The target was an ABC-type glycine betaine transport system substrate-binding domain-containing protein from Desulfuromonadales.

Target sequence, possibly a single domain: MVSSFAAVKKQLPFLRHGLGLIPIWVLVTALFFPHPAQACYGPKLYVGVGSDSLDSVFYELVSLYVREKTGVETVRVELKGKSPLDALEDEEVDLVPVETPAAGFDVLIGVGDLIYLLSGPRPLHDLQFTTVAPALRKLGSLLTAEQLAGLRDRVQQGKPPAAEARRFLMSQRWI

Starting minibinder sequence: PPFFANMLEDFEGEEDGEEFFERFRRAFEDMQRDRRENEDREGDEEYREQRREEYRRMMEAMRIFRERYPEHFQRFVAEFE

This is the structural model for those sequences.
């Protein structure tokens, strides 16, 4: 009677031998393959942004500069109307651009009165991000409100934000 | 190429801080250059696994750097300012 071997066991011809291949194979596989938990050390920073042209081009400047200088990747997180300060406070993101600085959060970039980049704790205190805050402060020291407003205006006219940010950073030789 | 593996393999606590600093900086810059030159391979699982392994090695070297050569480590960080 074929059905006496339960359907789930038909794929394993010697399943009734119990100890055999499945437990040993699992143990051997675990020994030879890296544990997935090692992926937890990936160097990604989450940046909460709005959809407007200023936020978009500013994000691309931050993302490209940090990647080129430090190797740290950023992830764009659309805020979709959520308060930037709430997103930082809830630790949903690590960085947010805002129009006005807020008490209780460090400012890594200020570009005139046009935009500020606020930071949560990870960019400031995590060893894997130790080069990020200094790189962002340098970017902020280089970038003028006139330059950023010009980039915003080009994006408002339909230029792709990532391409405009890259063109600008390369033209300045900042990357 | 294993940017930090040779550094970790050769490190026996004998290097002075200046030598460690220069080796770390060179390895770091080489790893960044490799990433830029291989952007088209980010869909390649073998390349991604190599990159994750080199990142792990970089972090181990960075822990040694900060612990054993804290003044040189701060100099390295300051180069990004």
């Amino acid at each position: 009677m074929v059905s006496s071997f339960a359907a789930v066991k038909k794929q394993l011809p010697f399943l009734r031998h119990g100890l055999g291949l499945i437990p040993i194979w699992v143990l051997v596989t675990a020994l030879f393959f890296p544990h997935p938990a090692q992926a937890c050390y990936g160097p990604k920073l989450y940046v909460g942004v709005g959809s407007d042209s200023l936020d978009s081009v500013f994000y691309e400047l931050v993302s490209l500069y940090v990647r080129e200088k430090t190797g740290v990747e950023t992830v764009r997180v659309e805020l979709k109307g959520k308060s930037p300060l709430d997103a930082l406070e809830d630790e949903e993101v690590d960085l947010v651009p805002v129009e006005t600085p807020a008490a209780g959060f460090d400012v890594l970039i200020g570009v005139g009165d046009l935009i500020y980049l606020l930071s949560g704790p990870r960019p400031l205190h995590d060893l894997q991000f130790t080069t990020v805050a200094p790189a962002l402060r340098k970017l902020g020291s280089l970038l003028t409100a006139e330059q950023l407003a010009g980039l915003r205006d080009r994006v408002q006219q339909g230029k792709p934000p990532a391409a405009e940010a890259r063109r600008f950073l390369m033209s300045q030789r900042w990357i | 190429p294993p940017f930090f593996a040779n550094m970790l393999e050769d490190f026996e606590g004998e290097e002075d801080g200046e030598e460690f600093f220069e080796r770390f900086r060179r390895a770091f810059e080489d790893m960044q250059r490799d990433r830029r030159e291989n952007e088209d391979r980010e869909g390649d699982e073998e390349y991604r696994e190599q990159r994750r392994e080199e990142y792990r090695r970089m972090m181990e070297a960075m822990r040694i750097f900060r612990e054993r050569y804290p003044e040189h480590f701060q100099r390295f960080v300051a180069e990004f300012e």

All structures and binding outcomes described here were predicted, with no affinity measurements behind them.

The binder mutant Glu42Phe + Arg66Glu + Phe76Leu was predicted to bind much more weakly than the starting design, which served as the template (the best design so far). Glu42 had formed a salt bridge with target Arg67, Arg66 had rested against target Leu127, and Phe76 had grazed target Thr131. Phenylalanine could not supply that bridge, but the mutant had no reliable placement from which to judge the cause.

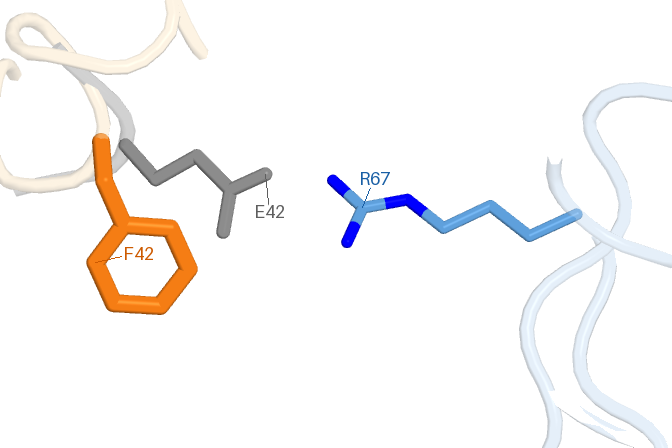
Glu42Phe overlaid on the template pose, with the old side chain in gray, the new in orange and target Arg67 in blue. Here and below, any dashes link polar atoms that lie close in one sampled model; the text counts only contacts that most of the models share.

With Arg35Lys + Arg36Gln + Phe80Leu, computed binding went down sharply. The two helix 2 arginines had hydrogen-bonded to the target backbone at Arg67 and Glu68, and Arg36 had also paired with the Glu68 carboxylate. On helix 4, Phe80 had covered target Lys69, Thr70, Thr131, Pro134 and Ala135. No dependable complex emerged, perhaps because shorter side chains weakened both regions at once.

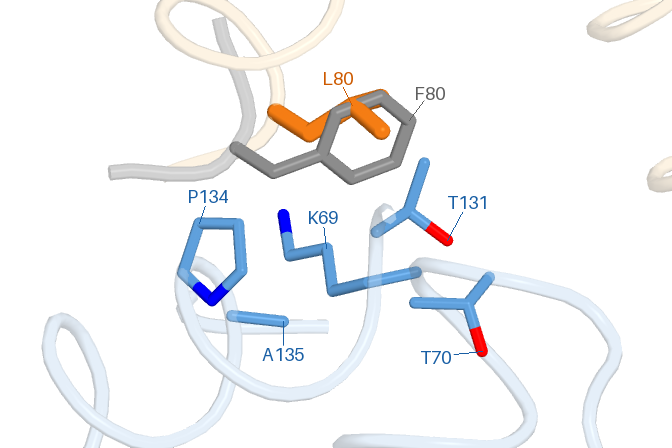
Phe80Leu on the template pose, beside target Thr70, Thr131 and Pro134.

Arg35Gln + Met59Trp was far less likely to bind, by the model. Glutamine removed the charge and some of the reach of Arg35, while tryptophan put a rigid ring where flexible Met59, on helix 3, had fitted against target Leu127 and Gln128. Either could have been responsible, since the new contacts were uncertain.

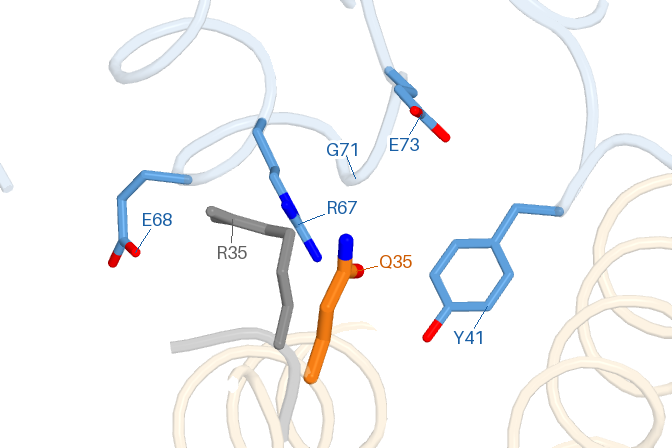
Arg35Gln with target Tyr41, Arg67, Glu68, Gly71 and Glu73.

Tyr55Gln + Phe80Tyr was expected to reduce affinity greatly. Tyr55, on helix 3, had lain against target Tyr41 and Pro43 and hydrogen-bonded to target Gln128. The mutant, which could not be placed with confidence, gave up that ring and added a hydroxyl at position 80 that may have been costly to bury.

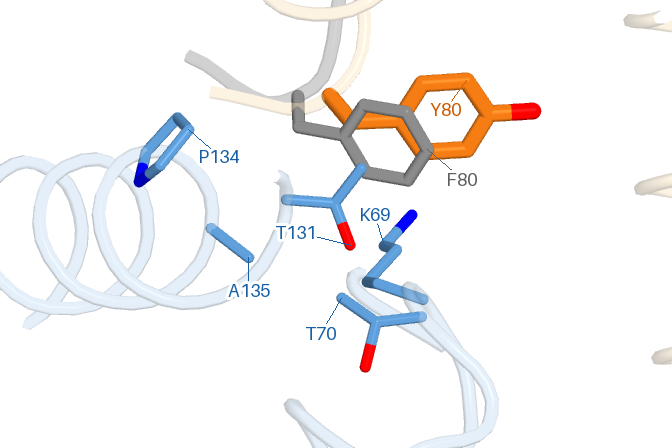
Phe80Tyr on the template pose, beside target Thr70, Thr131 and Pro134.

The modelled interface deteriorated severely with Glu49Asp + Glu81Val. Glu49 had made no persistent contact, and the terminal Glu81 had touched only target Pro134. These sparse contacts did not explain why the mutant lacked a well-defined binding position.

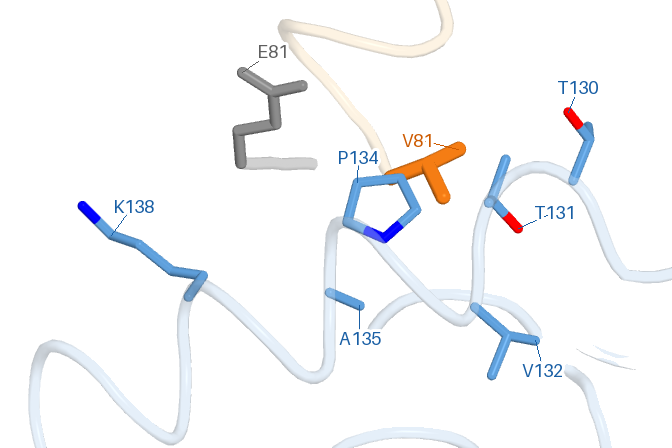
Glu81Val on the template pose, near target Thr131, Pro134 and Lys138.

Arg35Met + Tyr55Glu + Phe80Leu was predicted to bind far more weakly. The binder moved to another surface, with Met35 on target Ala103 and Gly104 and Leu80 on target Pro101. Glu55 met target Leu85, close to the like charges of Asp86 and Glu89. These contacts were apparently a poor exchange for the original hydrogen bonds and aromatic packing.

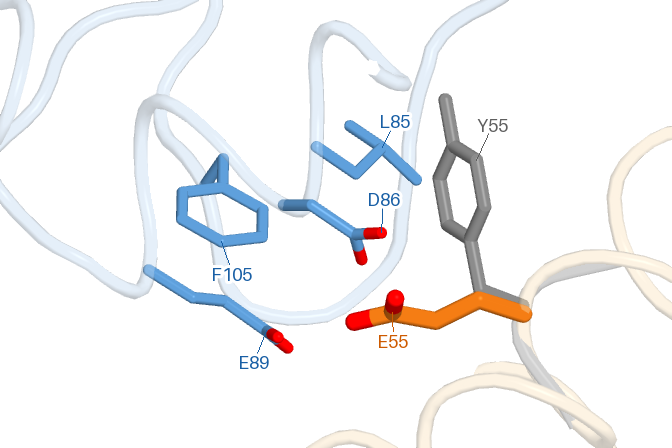
Tyr55Glu with the old binder laid onto the new pose, near target Leu85, Asp86, Glu89 and Phe105.

With Arg48Gln + Arg51Met, computed binding went up, and this mutant became the template. Neither helix 3 arginine had held a steady contact, whereas Met51 packed against target Tyr41 and Gln48 brushed it. Binder Arg52 also reached that tyrosine, and binder Phe73 met target Thr130. Methionine's pliable, nonpolar chain suits an aromatic neighbour, a plausible source of the gain, although the mutations were not tested separately.

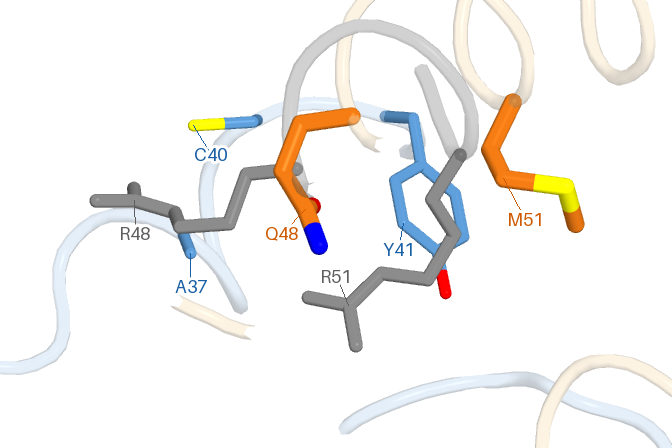
Arg48Gln + Arg51Met with target Ala37, Cys40 and Tyr41.

Phe28Ile + Phe80Gly was much less likely to bind than the new template, by the model. Both rings had contacted target Thr70, and Phe80 had extended across target Thr131 and Pro134. Losing so much nonpolar surface probably explained why no convincing complex formed.

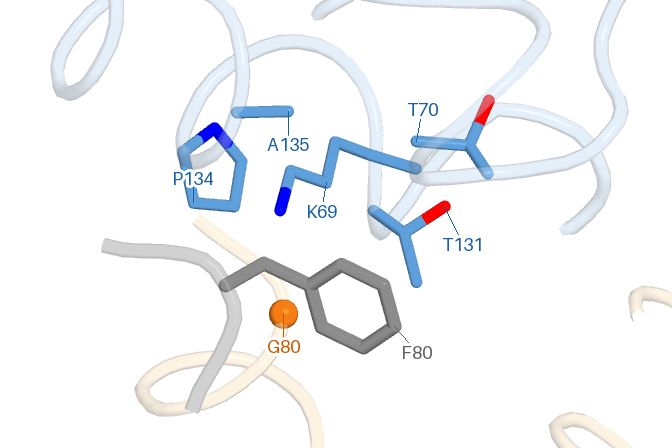
Phe80Gly on the template pose, beside target Thr70, Thr131 and Pro134.

Phe28Arg + Arg36Gln was expected to reduce affinity. Arg28 kept the packing against target Thr70 and added a hydrogen bond to its backbone. Gln36, however, scarcely reached target Glu68, where arginine had provided both a salt bridge and a backbone hydrogen bond. Binder Gln32 switched its hydrogen bond from target Gly71 to the Glu68 backbone, and binder Phe80 lost target Pro134. The new contacts apparently did not make up for those lost.

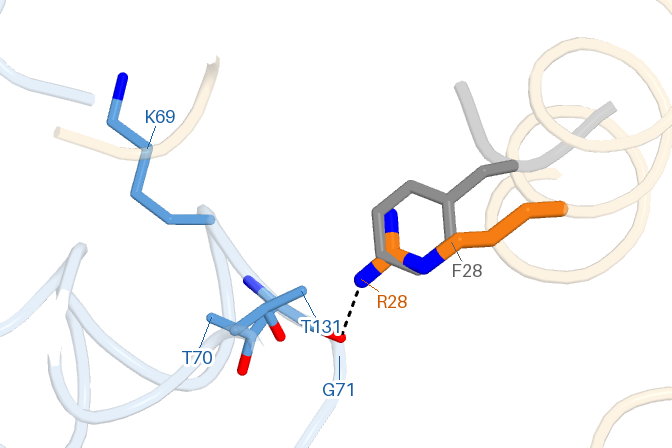
Phe28Arg with target Lys69, Thr70, Gly71 and Thr131.

The modelled interface improved with Gln32Leu + Glu45Pro + His72Gln, and all three mutations were carried into the template. Position 32, on helix 2, traded a hydrogen bond to the backbone of target Gly71 for packing against target Thr70, whose methyl group offers leucine a nonpolar partner. Positions 45 and 72 made no lasting contact before or after, though they may have contributed through the binder's own fold.

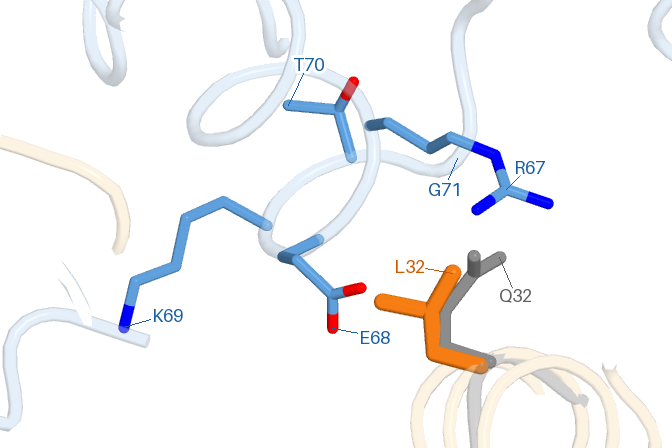
Gln32Leu with target residues Arg67 to Gly71.

Arg52Glu + Tyr55Phe + Arg66Tyr was predicted to bind more weakly than this template. Position 52 let go of target Tyr41. Phe55 retained target Pro43 but lost Tyr41, Gly42 and the hydrogen bond to Gln128. Because Tyr66 still lay against target Leu127, the losses at positions 52 and 55 seemed the likelier cause.

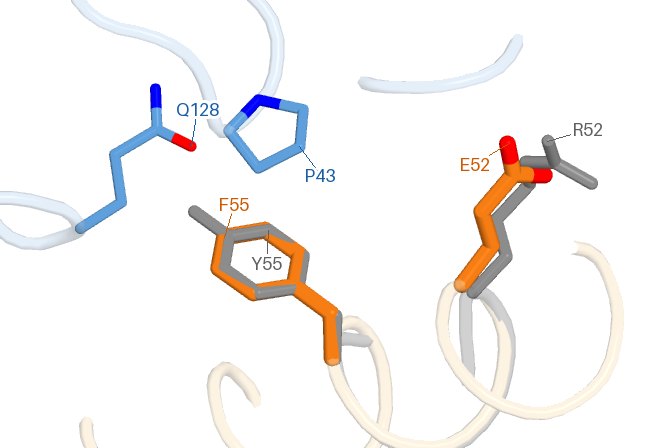
Arg52Glu + Tyr55Phe with the old binder laid onto the new pose, near target Pro43 and Gln128.

For Glu39Asp + Arg52Leu + Arg66Met, computed binding went down. Each new residue kept its predecessor's main contact: Asp39, in a loop, bridged to target Arg67, Leu52 met target Tyr41, and Met66 met target Leu127. The direct contacts thus explained little, although binder Gln48 and Phe73 lost their packing against Tyr41 and Leu127, respectively.

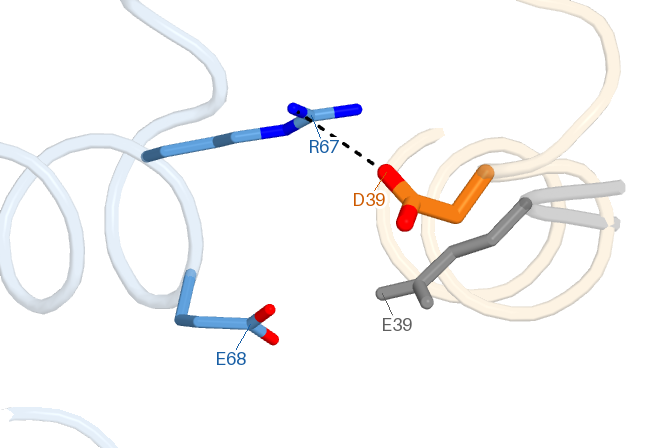
Glu39Asp with target Arg67 and Glu68.

Arg36Glu + Tyr55Phe was expected to reduce affinity substantially. The charge reversal replaced the salt bridge to target Glu68 with two neighbouring carboxylates. Phe55 preserved the ring contacts with target Tyr41, Gly42 and Pro43 but, lacking a hydroxyl, lost the hydrogen bond to target Gln128. Repulsion probably compounded that loss, since the earlier mutant containing Tyr55Phe had suffered less.

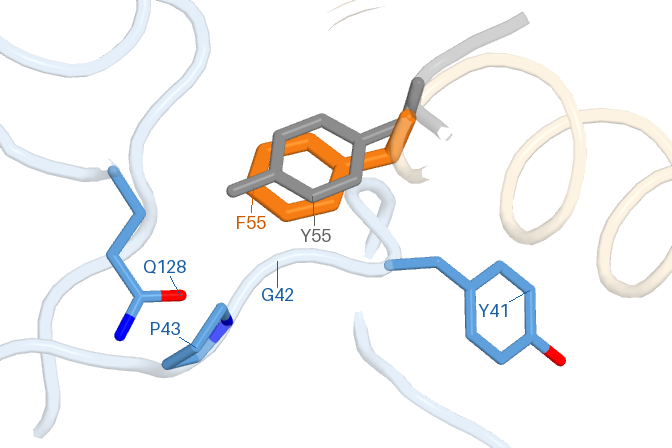
Tyr55Phe with target Tyr41, Gly42, Pro43 and Gln128.

Arg63Lys + Phe80Arg left computed binding about the same, and the template was retained. Lys63 lay against target Leu127 as arginine had. Arg80 kept target Thr131 and Pro134 but lost Thr70 and Ala135, while binder Phe28 and Phe76 gained contacts with target Thr131, and binder Met62 with target Thr130. Phenylalanine was therefore not essential here, perhaps because arginine's long chain and the neighbouring residues shared its role.

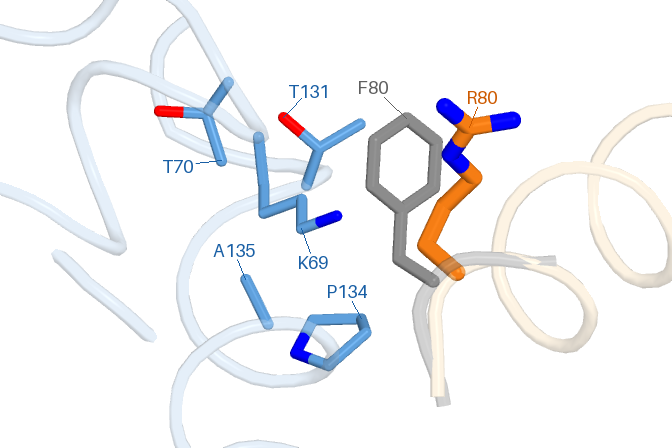
Phe80Arg with target Lys69, Thr70, Thr131, Pro134 and Ala135.

By the model, Arg35Glu + Tyr47Glu + Phe76Ile was far less likely to bind. In this template, Arg35 had packed against target Tyr41 and Gly71, hydrogen-bonded to the Gly71 backbone and formed a salt bridge with target Glu73. Binder Tyr47 and Phe76 had only skimmed the target. Repulsion between the new Glu35 and target Glu73 was a reasonable suspect, but there was no trustworthy pose to support it.

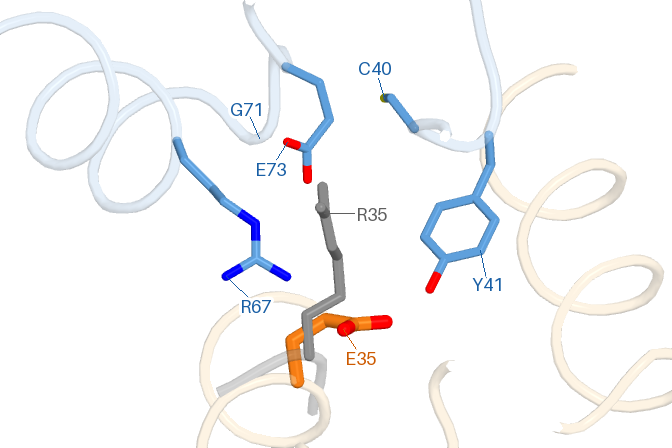
Arg35Glu on the template pose, near target Tyr41, Arg67, Gly71 and Glu73.

The modelled interface deteriorated with Arg35Lys + Phe80Tyr. Lys35 hydrogen-bonded to target Tyr41 and still touched Gly71, but lost the backbone hydrogen bond and the bridge to target Glu73. Tyr80 held only target Thr131 and Pro134. Arg80 had been tolerated with those same contacts, which suggested that position 35 needed arginine's branched hydrogen-bond donors as well as its charge.

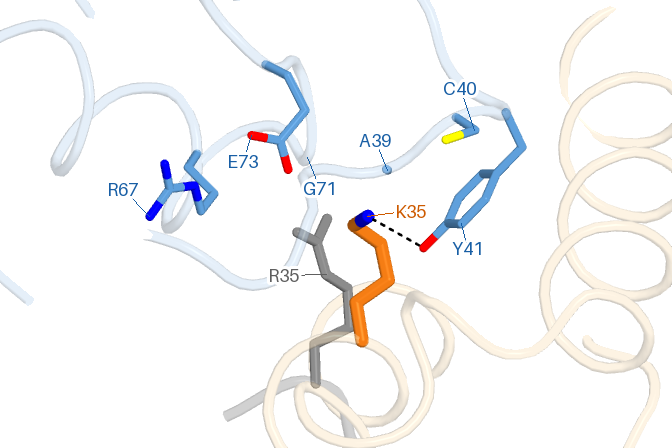
Arg35Lys with target Tyr41, Arg67, Gly71 and Glu73.

The best design overall carried Gln32Leu + Glu45Pro + Arg48Gln + Arg51Met + His72Gln. It was predicted to bind more tightly than the starting design, through a confidently modelled interface.

Final sequence: PPFFANMLEDFEGEEDGEEFFERFRRAFEDMLRDRRENEDREGDPEYQEQMREEYRRMMEAMRIFRERYPEQFQRFVAEFE

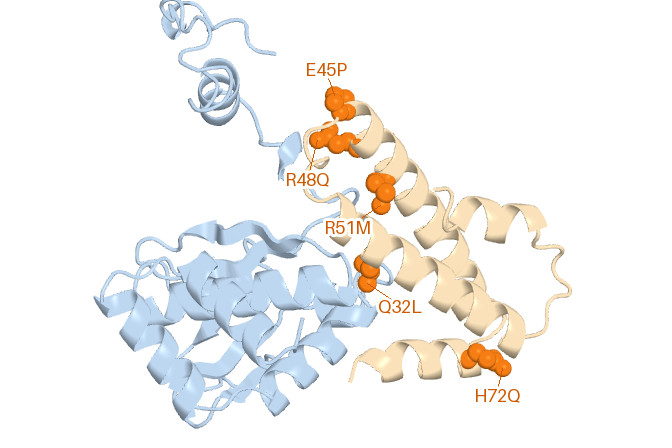
The final complex, with the target in pale blue, the binder in pale orange and side chains differing from the start as orange spheres.

Taken together, the predictions favored broad packing flanked by specific polar contacts. Around target Tyr41, they favored binder Gln48, Met51 and Arg52, together with a tyrosine at 55 whose hydroxyl could reach target Gln128. Target Leu127 was surrounded by the long or aromatic side chains of binder Met59, Met62, Arg63, Arg66 and Phe73. Target Thr70 was best matched by nonpolar Phe28 and Leu32, and target Thr131 and Pro134 by a large residue at 80, either phenylalanine or, alongside Lys63, arginine. The preferred charges were arginines at 35 and 36, facing target Glu73 and Glu68, and glutamates at 39 and 42, facing target Arg67.

The predictions disfavored every mutant that replaced binder Phe28, Arg35, Arg36, Arg52, Tyr55 or Arg66, and those with an acid at 35, 36 or 55, or leucine or glycine at 80, were among the poorest. Because mutations always came in groups, these preferences remained inferences. The predicted gains came with added nonpolar contact at target Tyr41 and Thr70 while the helix 2 arginines and Tyr55 stayed in place.